Designing a minibinder for the ubiquitin-like domain of parkin

The binder covered a surface formed mainly by the beta strands and adjoining loops of the ubiquitin-like domain of mouse parkin, an E3 ubiquitin ligase. Exposed hydrophobic side chains there were bordered by polar and charged ones.

Target sequence: MIVFVRFNSSYGFPVEVDSDTSILQLKEVVAKRQGVPADQLRVIFAGKELPNHLTVQNCDLEQQSIVHIVQRPRRR

Starting binder, 83 residues: MRMVILSLLPKLKKIKPLAINTGDVAETKRLSSEFMSDVRRLAPKGVAREIEKYYNVFMKTNNEEIIIMALNGFDLVLREQLQ

Co-folded model of the target and the binder:
Amino acid sequence: MIVFVRFNSSYGFPVEVDSDTSILQLKEVVAKRQGVPADQLRVIFAGKELPNHLTVQNCDLEQQSIVHIVQRPRRR
Amino acid sequence: MRMVILSLLPKLKKIKPLAINTGDVAETKRLSSEFMSDVRRLAPKGVAREIEKYYNVFMKTNNEEIIIMALNGFDLVLREQLQ
Repeated sequence: MIVFVRFNSSYGFPVEVDSDTSILQLKEVVAKRQGVPADQLRVIFAGKELPNHLTVQNCDLEQQSIVHIVQRPRRR
Repeated sequence: MRMVILSLLPKLKKIKPLAINTGDVAETKRLSSEFMSDVRRLAPKGVAREIEKYYNVFMKTNNEEIIIMALNGFDLVLREQLQ
């Protein structure tokens, strides 16, 4: 299935996922494409942040769903 | 392989502004069909397969936001081959 990840209001792209794909795995794909650390990414869907351990099946993602990606640097 | 990618990117650059500026879904889809035909003929099999997945979603919808994001997917796949 294909979901869309979107950054801010102006840019996004598709990611292929399976029902067993975790939110962490989605972050890893996005991180590789954008050249950023995956642990800095937060995934927002329907106004709620999705935790890393949830899967596509468990968080009601479906074909053509749009999730928002927010980058938050870790405090160090 | 690089020459093929460099020949395909200009065609894609013509399609994205049309979708953004006009919202003409029918014309965007027509041009993208021609682009996909070129991809199937010229690009490496793995590249063509990935682009076709996004193209199939693209062709089933009239949602302009999804169409634009799918076009971005074509661009990303091609540019990854240039690295």

The binder met this surface with its third and fourth helices. Each step introduced one or two mutations into the running best. All structures and binding outcomes described here came from computation, and none was measured.

1. The first step changed V to M at position 57, in helix 3, and L to D at position 76, in helix 4. V57 had rested against target I2, F4 and Q64, and L76 against target F13. The pair seemed unfavorable to predicted binding and was dropped. The binder could not be placed reliably, so no new contacts could explain the loss, and neither mutation could be singled out.

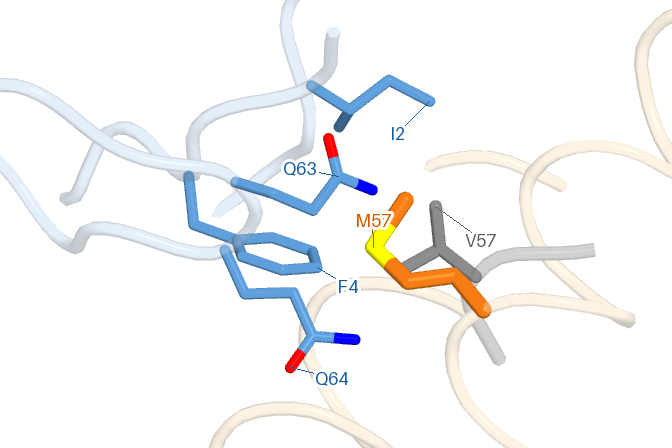
V to M at position 57 is shown near target I2, F4, Q63 and Q64, with the old side chain gray, the new one orange and target residues blue. Each close-up shows one of several predicted models, with close polar atoms joined by dashes; the text follows the consensus of the predictions, so the two can differ.

2. Next came I to T at position 66, in helix 4, where isoleucine had touched target F4 and Q64. In the model, this likely left complex formation unaffected, and it was not kept. Threonine retained F4 but lost Q64, while binder M69 gained target R6. A smaller, more polar side chain was apparently tolerated here.

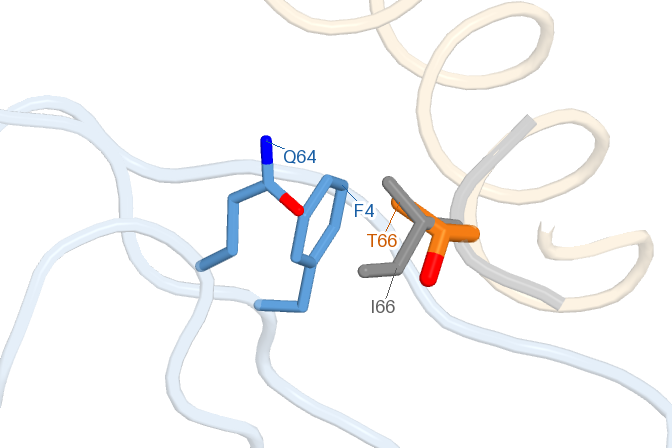
I to T at position 66 is shown with target F4 and Q64.

3. This step combined M to W at position 69 with L to D at position 76, both in helix 4. M69 had lain against target F4, G12 and I66, and L76 against target F13. The predicted outcome for engagement of the target was a large loss, and the pair was discarded. The modelled arrangement was too uncertain to reveal a cause.

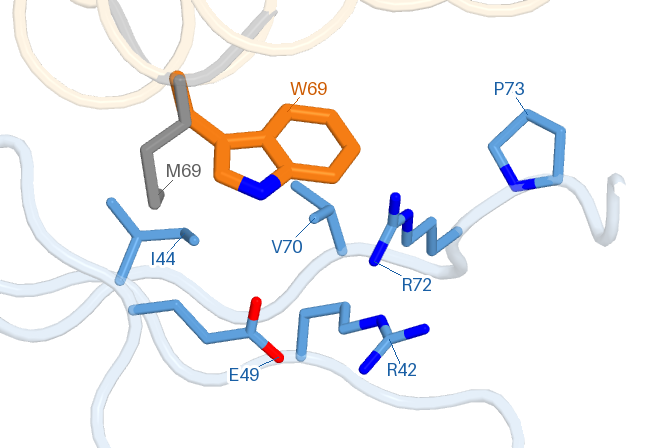
M to W at position 69 is shown near target R42, I44, E49 and V70, with the old binder laid onto the new pose.

4. N to R at position 63 accompanied L to D at position 76. N63, in a loop, had made no lasting target contact, whereas L76 had covered target F13. The pair seemed inconsequential for predicted binding and was set aside. R63 only grazed target I66, and D76 grazed target Y11 and F13. Aspartate was tolerable in this context, suggesting that it did not by itself explain the earlier losses.

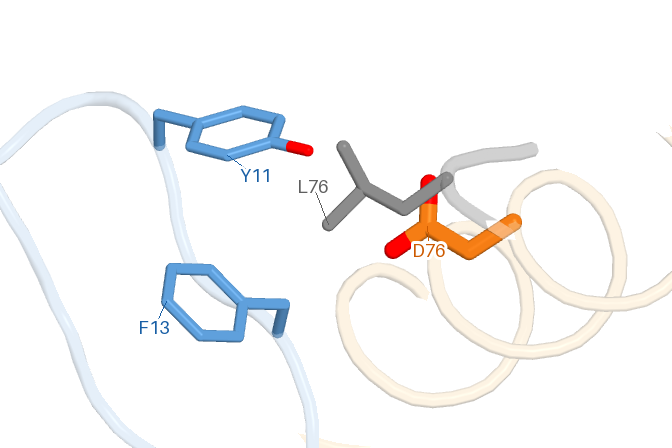
L to D at position 76 is shown with target Y11 and F13.

5. E to Q at position 80 altered a helix 4 residue that had formed a salt bridge with target R33. Computed complex formation was likely unaffected, and glutamate stayed. The neutral glutamine held no stable contact, but the backbone of binder V57 hydrogen-bonded to target Q64, and binder E65 and M69 reached target I66 and R6, respectively. Either the bridge contributed little or these gains offset it.

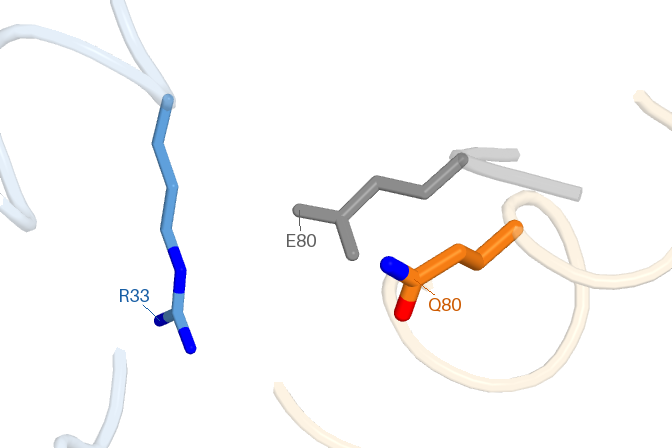
E to Q at position 80 is shown with target R33.

6. V to I at position 77 enlarged a helix 4 residue with no persistent target contact. The predicted outcome was essentially no change, so the starting design remained the running best. Isoleucine also stayed clear of the target, probably leaving its extra carbon with little to do, although binder M69 picked up target F13.

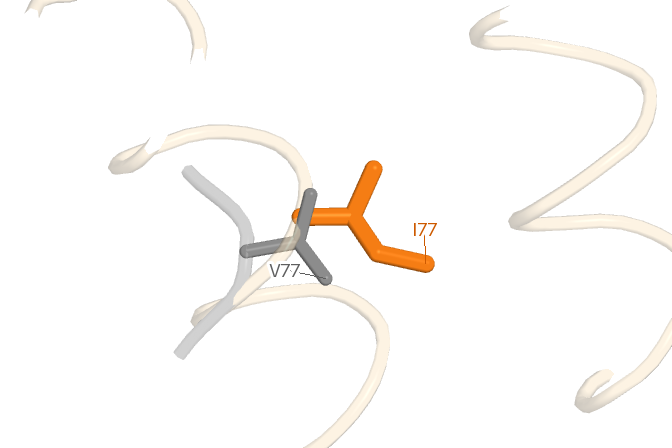
V to I at position 77 is shown, with no target residue near enough to draw.

7. P to E at position 10 fell in helix 1, where proline had not engaged the target. The mutation seemed slightly favorable to predicted binding and entered the running best. Glutamate did not engage the target either, so contacts did not explain the gain. Because proline disrupts helical hydrogen bonding, replacing it may have steadied the fold.

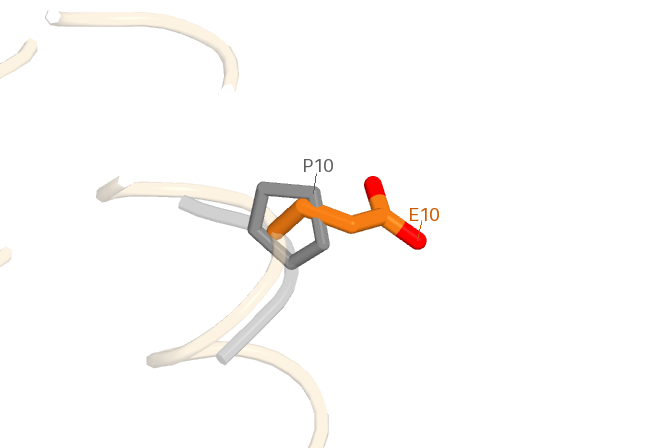
P to E at position 10 is shown, with no target residue near enough to draw.

8. Y to I at position 54, in helix 3, came with N to I at position 72, in helix 4. Y54 had touched target I2 and P14, while N72 had touched target Y11 and hydrogen-bonded to the backbone of target G12. The pair likely left modelled complex formation unaffected and was not kept. I54 retained only P14 and I72 only Y11, while binder I66 gained target I66. Added hydrophobic burial may have balanced the lost interactions.

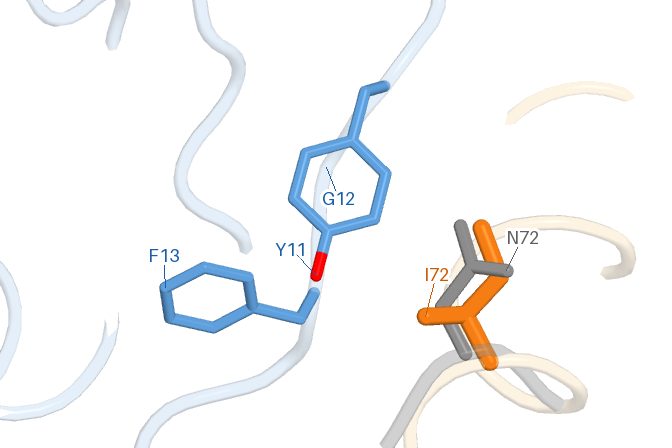
N to I at position 72 is shown with target Y11, G12 and F13.

9. N to T at position 72 replaced the same asparagine, the partner of target Y11 and G12. The predicted outcome for engagement was a loss, and asparagine stayed. Threonine kept Y11 but not the G12 hydrogen bond. That bond had also vanished in step 8, so its absence was an incomplete explanation. Despite some contacts gained elsewhere, binder E80 lost its bridge to target R33 and binder E50 approached the like-charged target E16, which may have contributed.

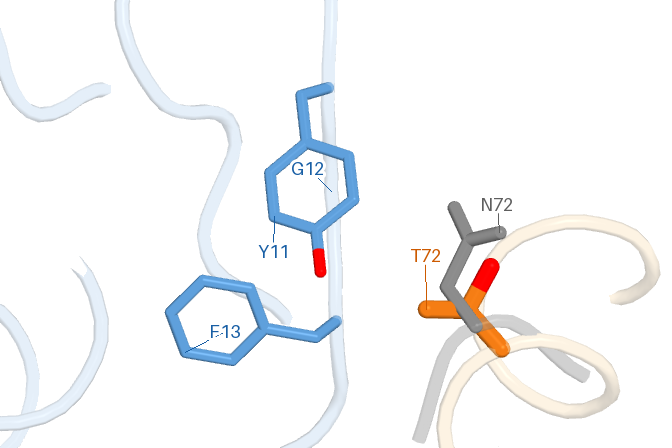
N to T at position 72 is shown with target Y11, G12 and F13.

10. M to W at position 69 was paired with A to L at position 70, its neighbor in helix 4. M69 had contacted target F4, G12 and I66, while A70 had only brushed target F4 and P14. Together they seemed strongly favorable to predicted binding, and both were carried forward. W69 kept methionine's partners, added target R6 and Y11, and hydrogen-bonded to the backbone of target S10. L70 settled onto F4 and P14, while binder V57 lost target I2 and F4. Binder Y54 also gained a hydrogen bond to the backbone of target E16. The larger side chains probably covered the hydrophobic sheet more fully. Neither earned the credit alone, and step 3 suggested that the value of tryptophan depended on its context.

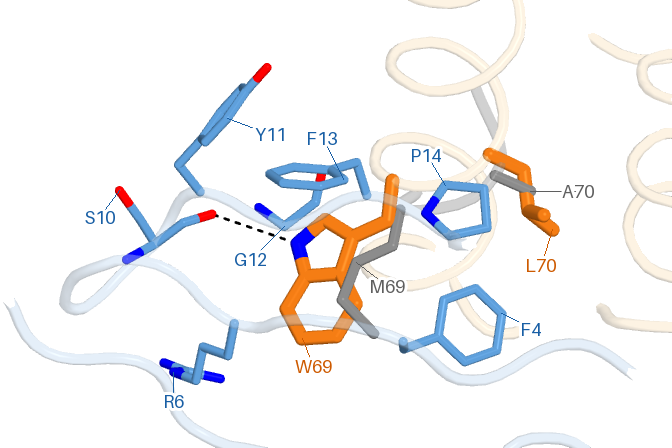
M to W at position 69 and A to L at position 70 are shown with target F4, R6, S10, Y11, G12, F13 and P14.

11. In helix 3, K to Y at position 53 came with Y to M at position 54. K53 had formed a salt bridge with target E16, and Y54 had bonded to that residue's backbone while touching target I2 and P14. The pair was predicted to strongly disfavor complex formation and was dropped. No dependable placement emerged, but removing both the positive charge and the hydroxyl at position 54 may have loosened the hold on E16.

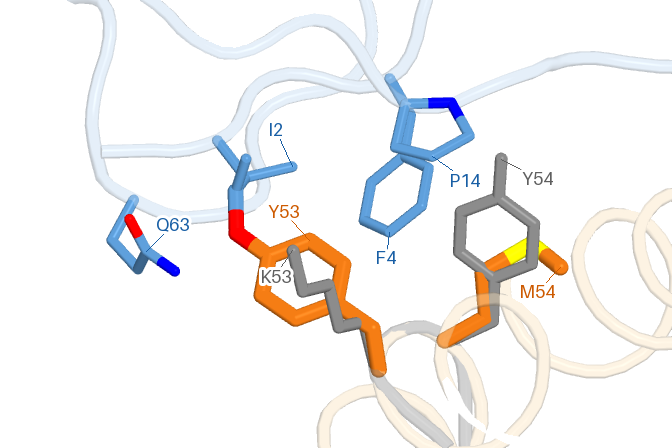
K to Y at position 53 and Y to M at position 54 are shown near target I2, F4, P14 and Q63, with the old binder laid onto the new pose.

12. Q to W at position 83 changed the binder's C-terminal residue, which had lightly brushed target K32. The computed outcome for engagement was a loss, so glutamine remained. Tryptophan made the same glancing contact, leaving the decline unexplained by the interface.

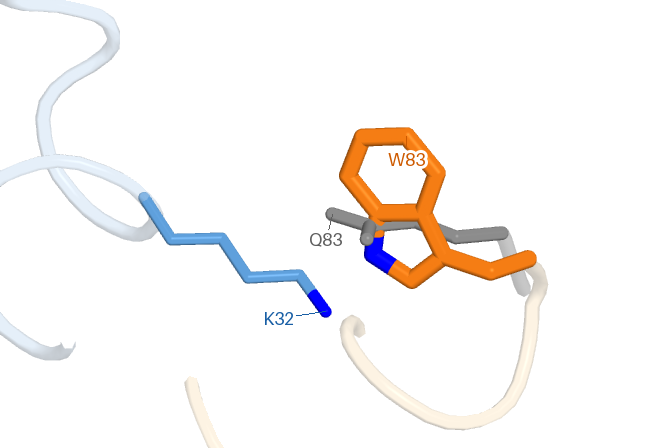
Q to W at position 83 is shown with target K32.

13. I to W at position 66 replaced a residue that by then rested only on target F4. The mutation seemed favorable to predicted binding and joined the running best. Tryptophan spanned target F4, Q64 and I66. Since threonine had made little difference here, isoleucine had probably contributed modestly, whereas the broad indole ring could cover more surface than either.

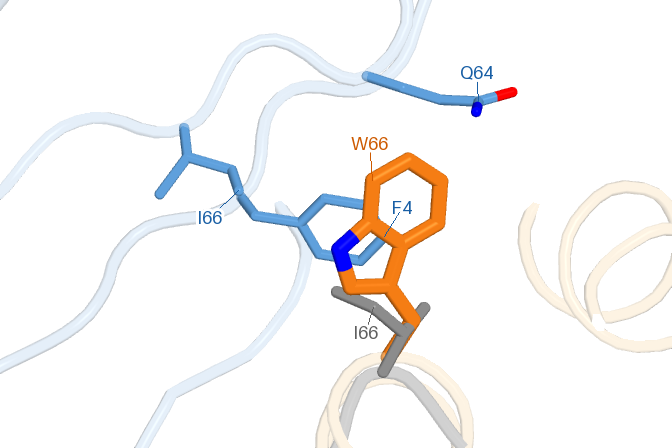
I to W at position 66 is shown with target F4, Q64 and I66.

14. G to I at position 73 was combined with E to Q at position 80, both in helix 4. G73 had just reached target F13 and P14, and E80 had paired with target R33. The combination was predicted to disfavor complex formation heavily and was rejected. The binder's position became uncertain. Glutamine had been tolerated in step 5, on an earlier design, so the likelier cause was a branched side chain crowding a spot where glycine had let the helix lie close.

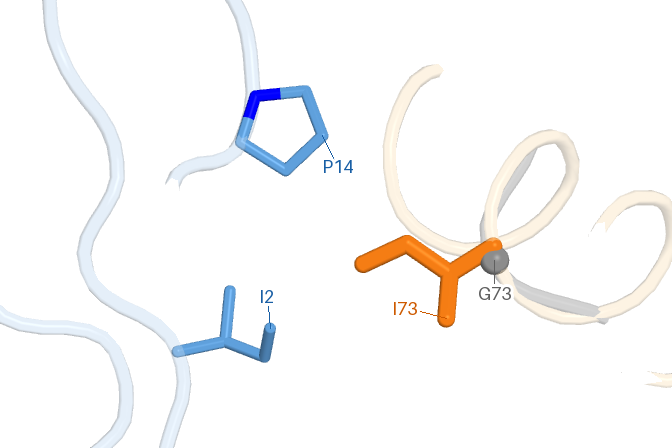
G to I at position 73 is shown near target I2 and P14, with the old binder laid onto the new pose.

The overall best design came from step 13. It carried E10, W66, W69 and L70, and its predicted binding was far better than that of the starting design, with a confidently modelled interface.

Final sequence: MRMVILSLLEKLKKIKPLAINTGDVAETKRLSSEFMSDVRRLAPKGVAREIEKYYNVFMKTNNEEWIIWLLNGFDLVLREQLQ

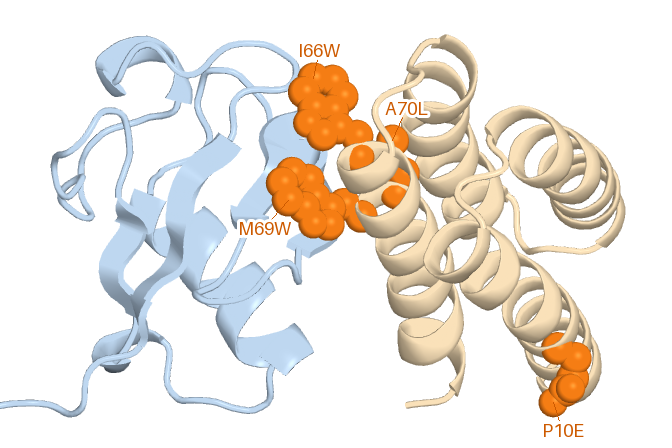
The whole final complex is shown with the target pale blue, the binder pale orange and side chains that differ from the start as orange spheres.

The predictions favored large hydrophobic side chains on helix 4 over target F4, P14 and I66: tryptophan at binder position 66, and tryptophan at 69 together with leucine at 70. Around that core, binder W69, N72 and Y54 hydrogen-bonded to the target backbone, and binder K53 paired with target E16. Binder V57 and L76 added packing and E80 a salt bridge, though positions 76 and 80 tolerated change in some settings. Away from the interface, glutamate was slightly preferred to proline at binder position 10. In the binder, the predictions argued against threonine at 72, tryptophan at 83, replacing K53 and Y54 together and, probably, adding bulk at G73.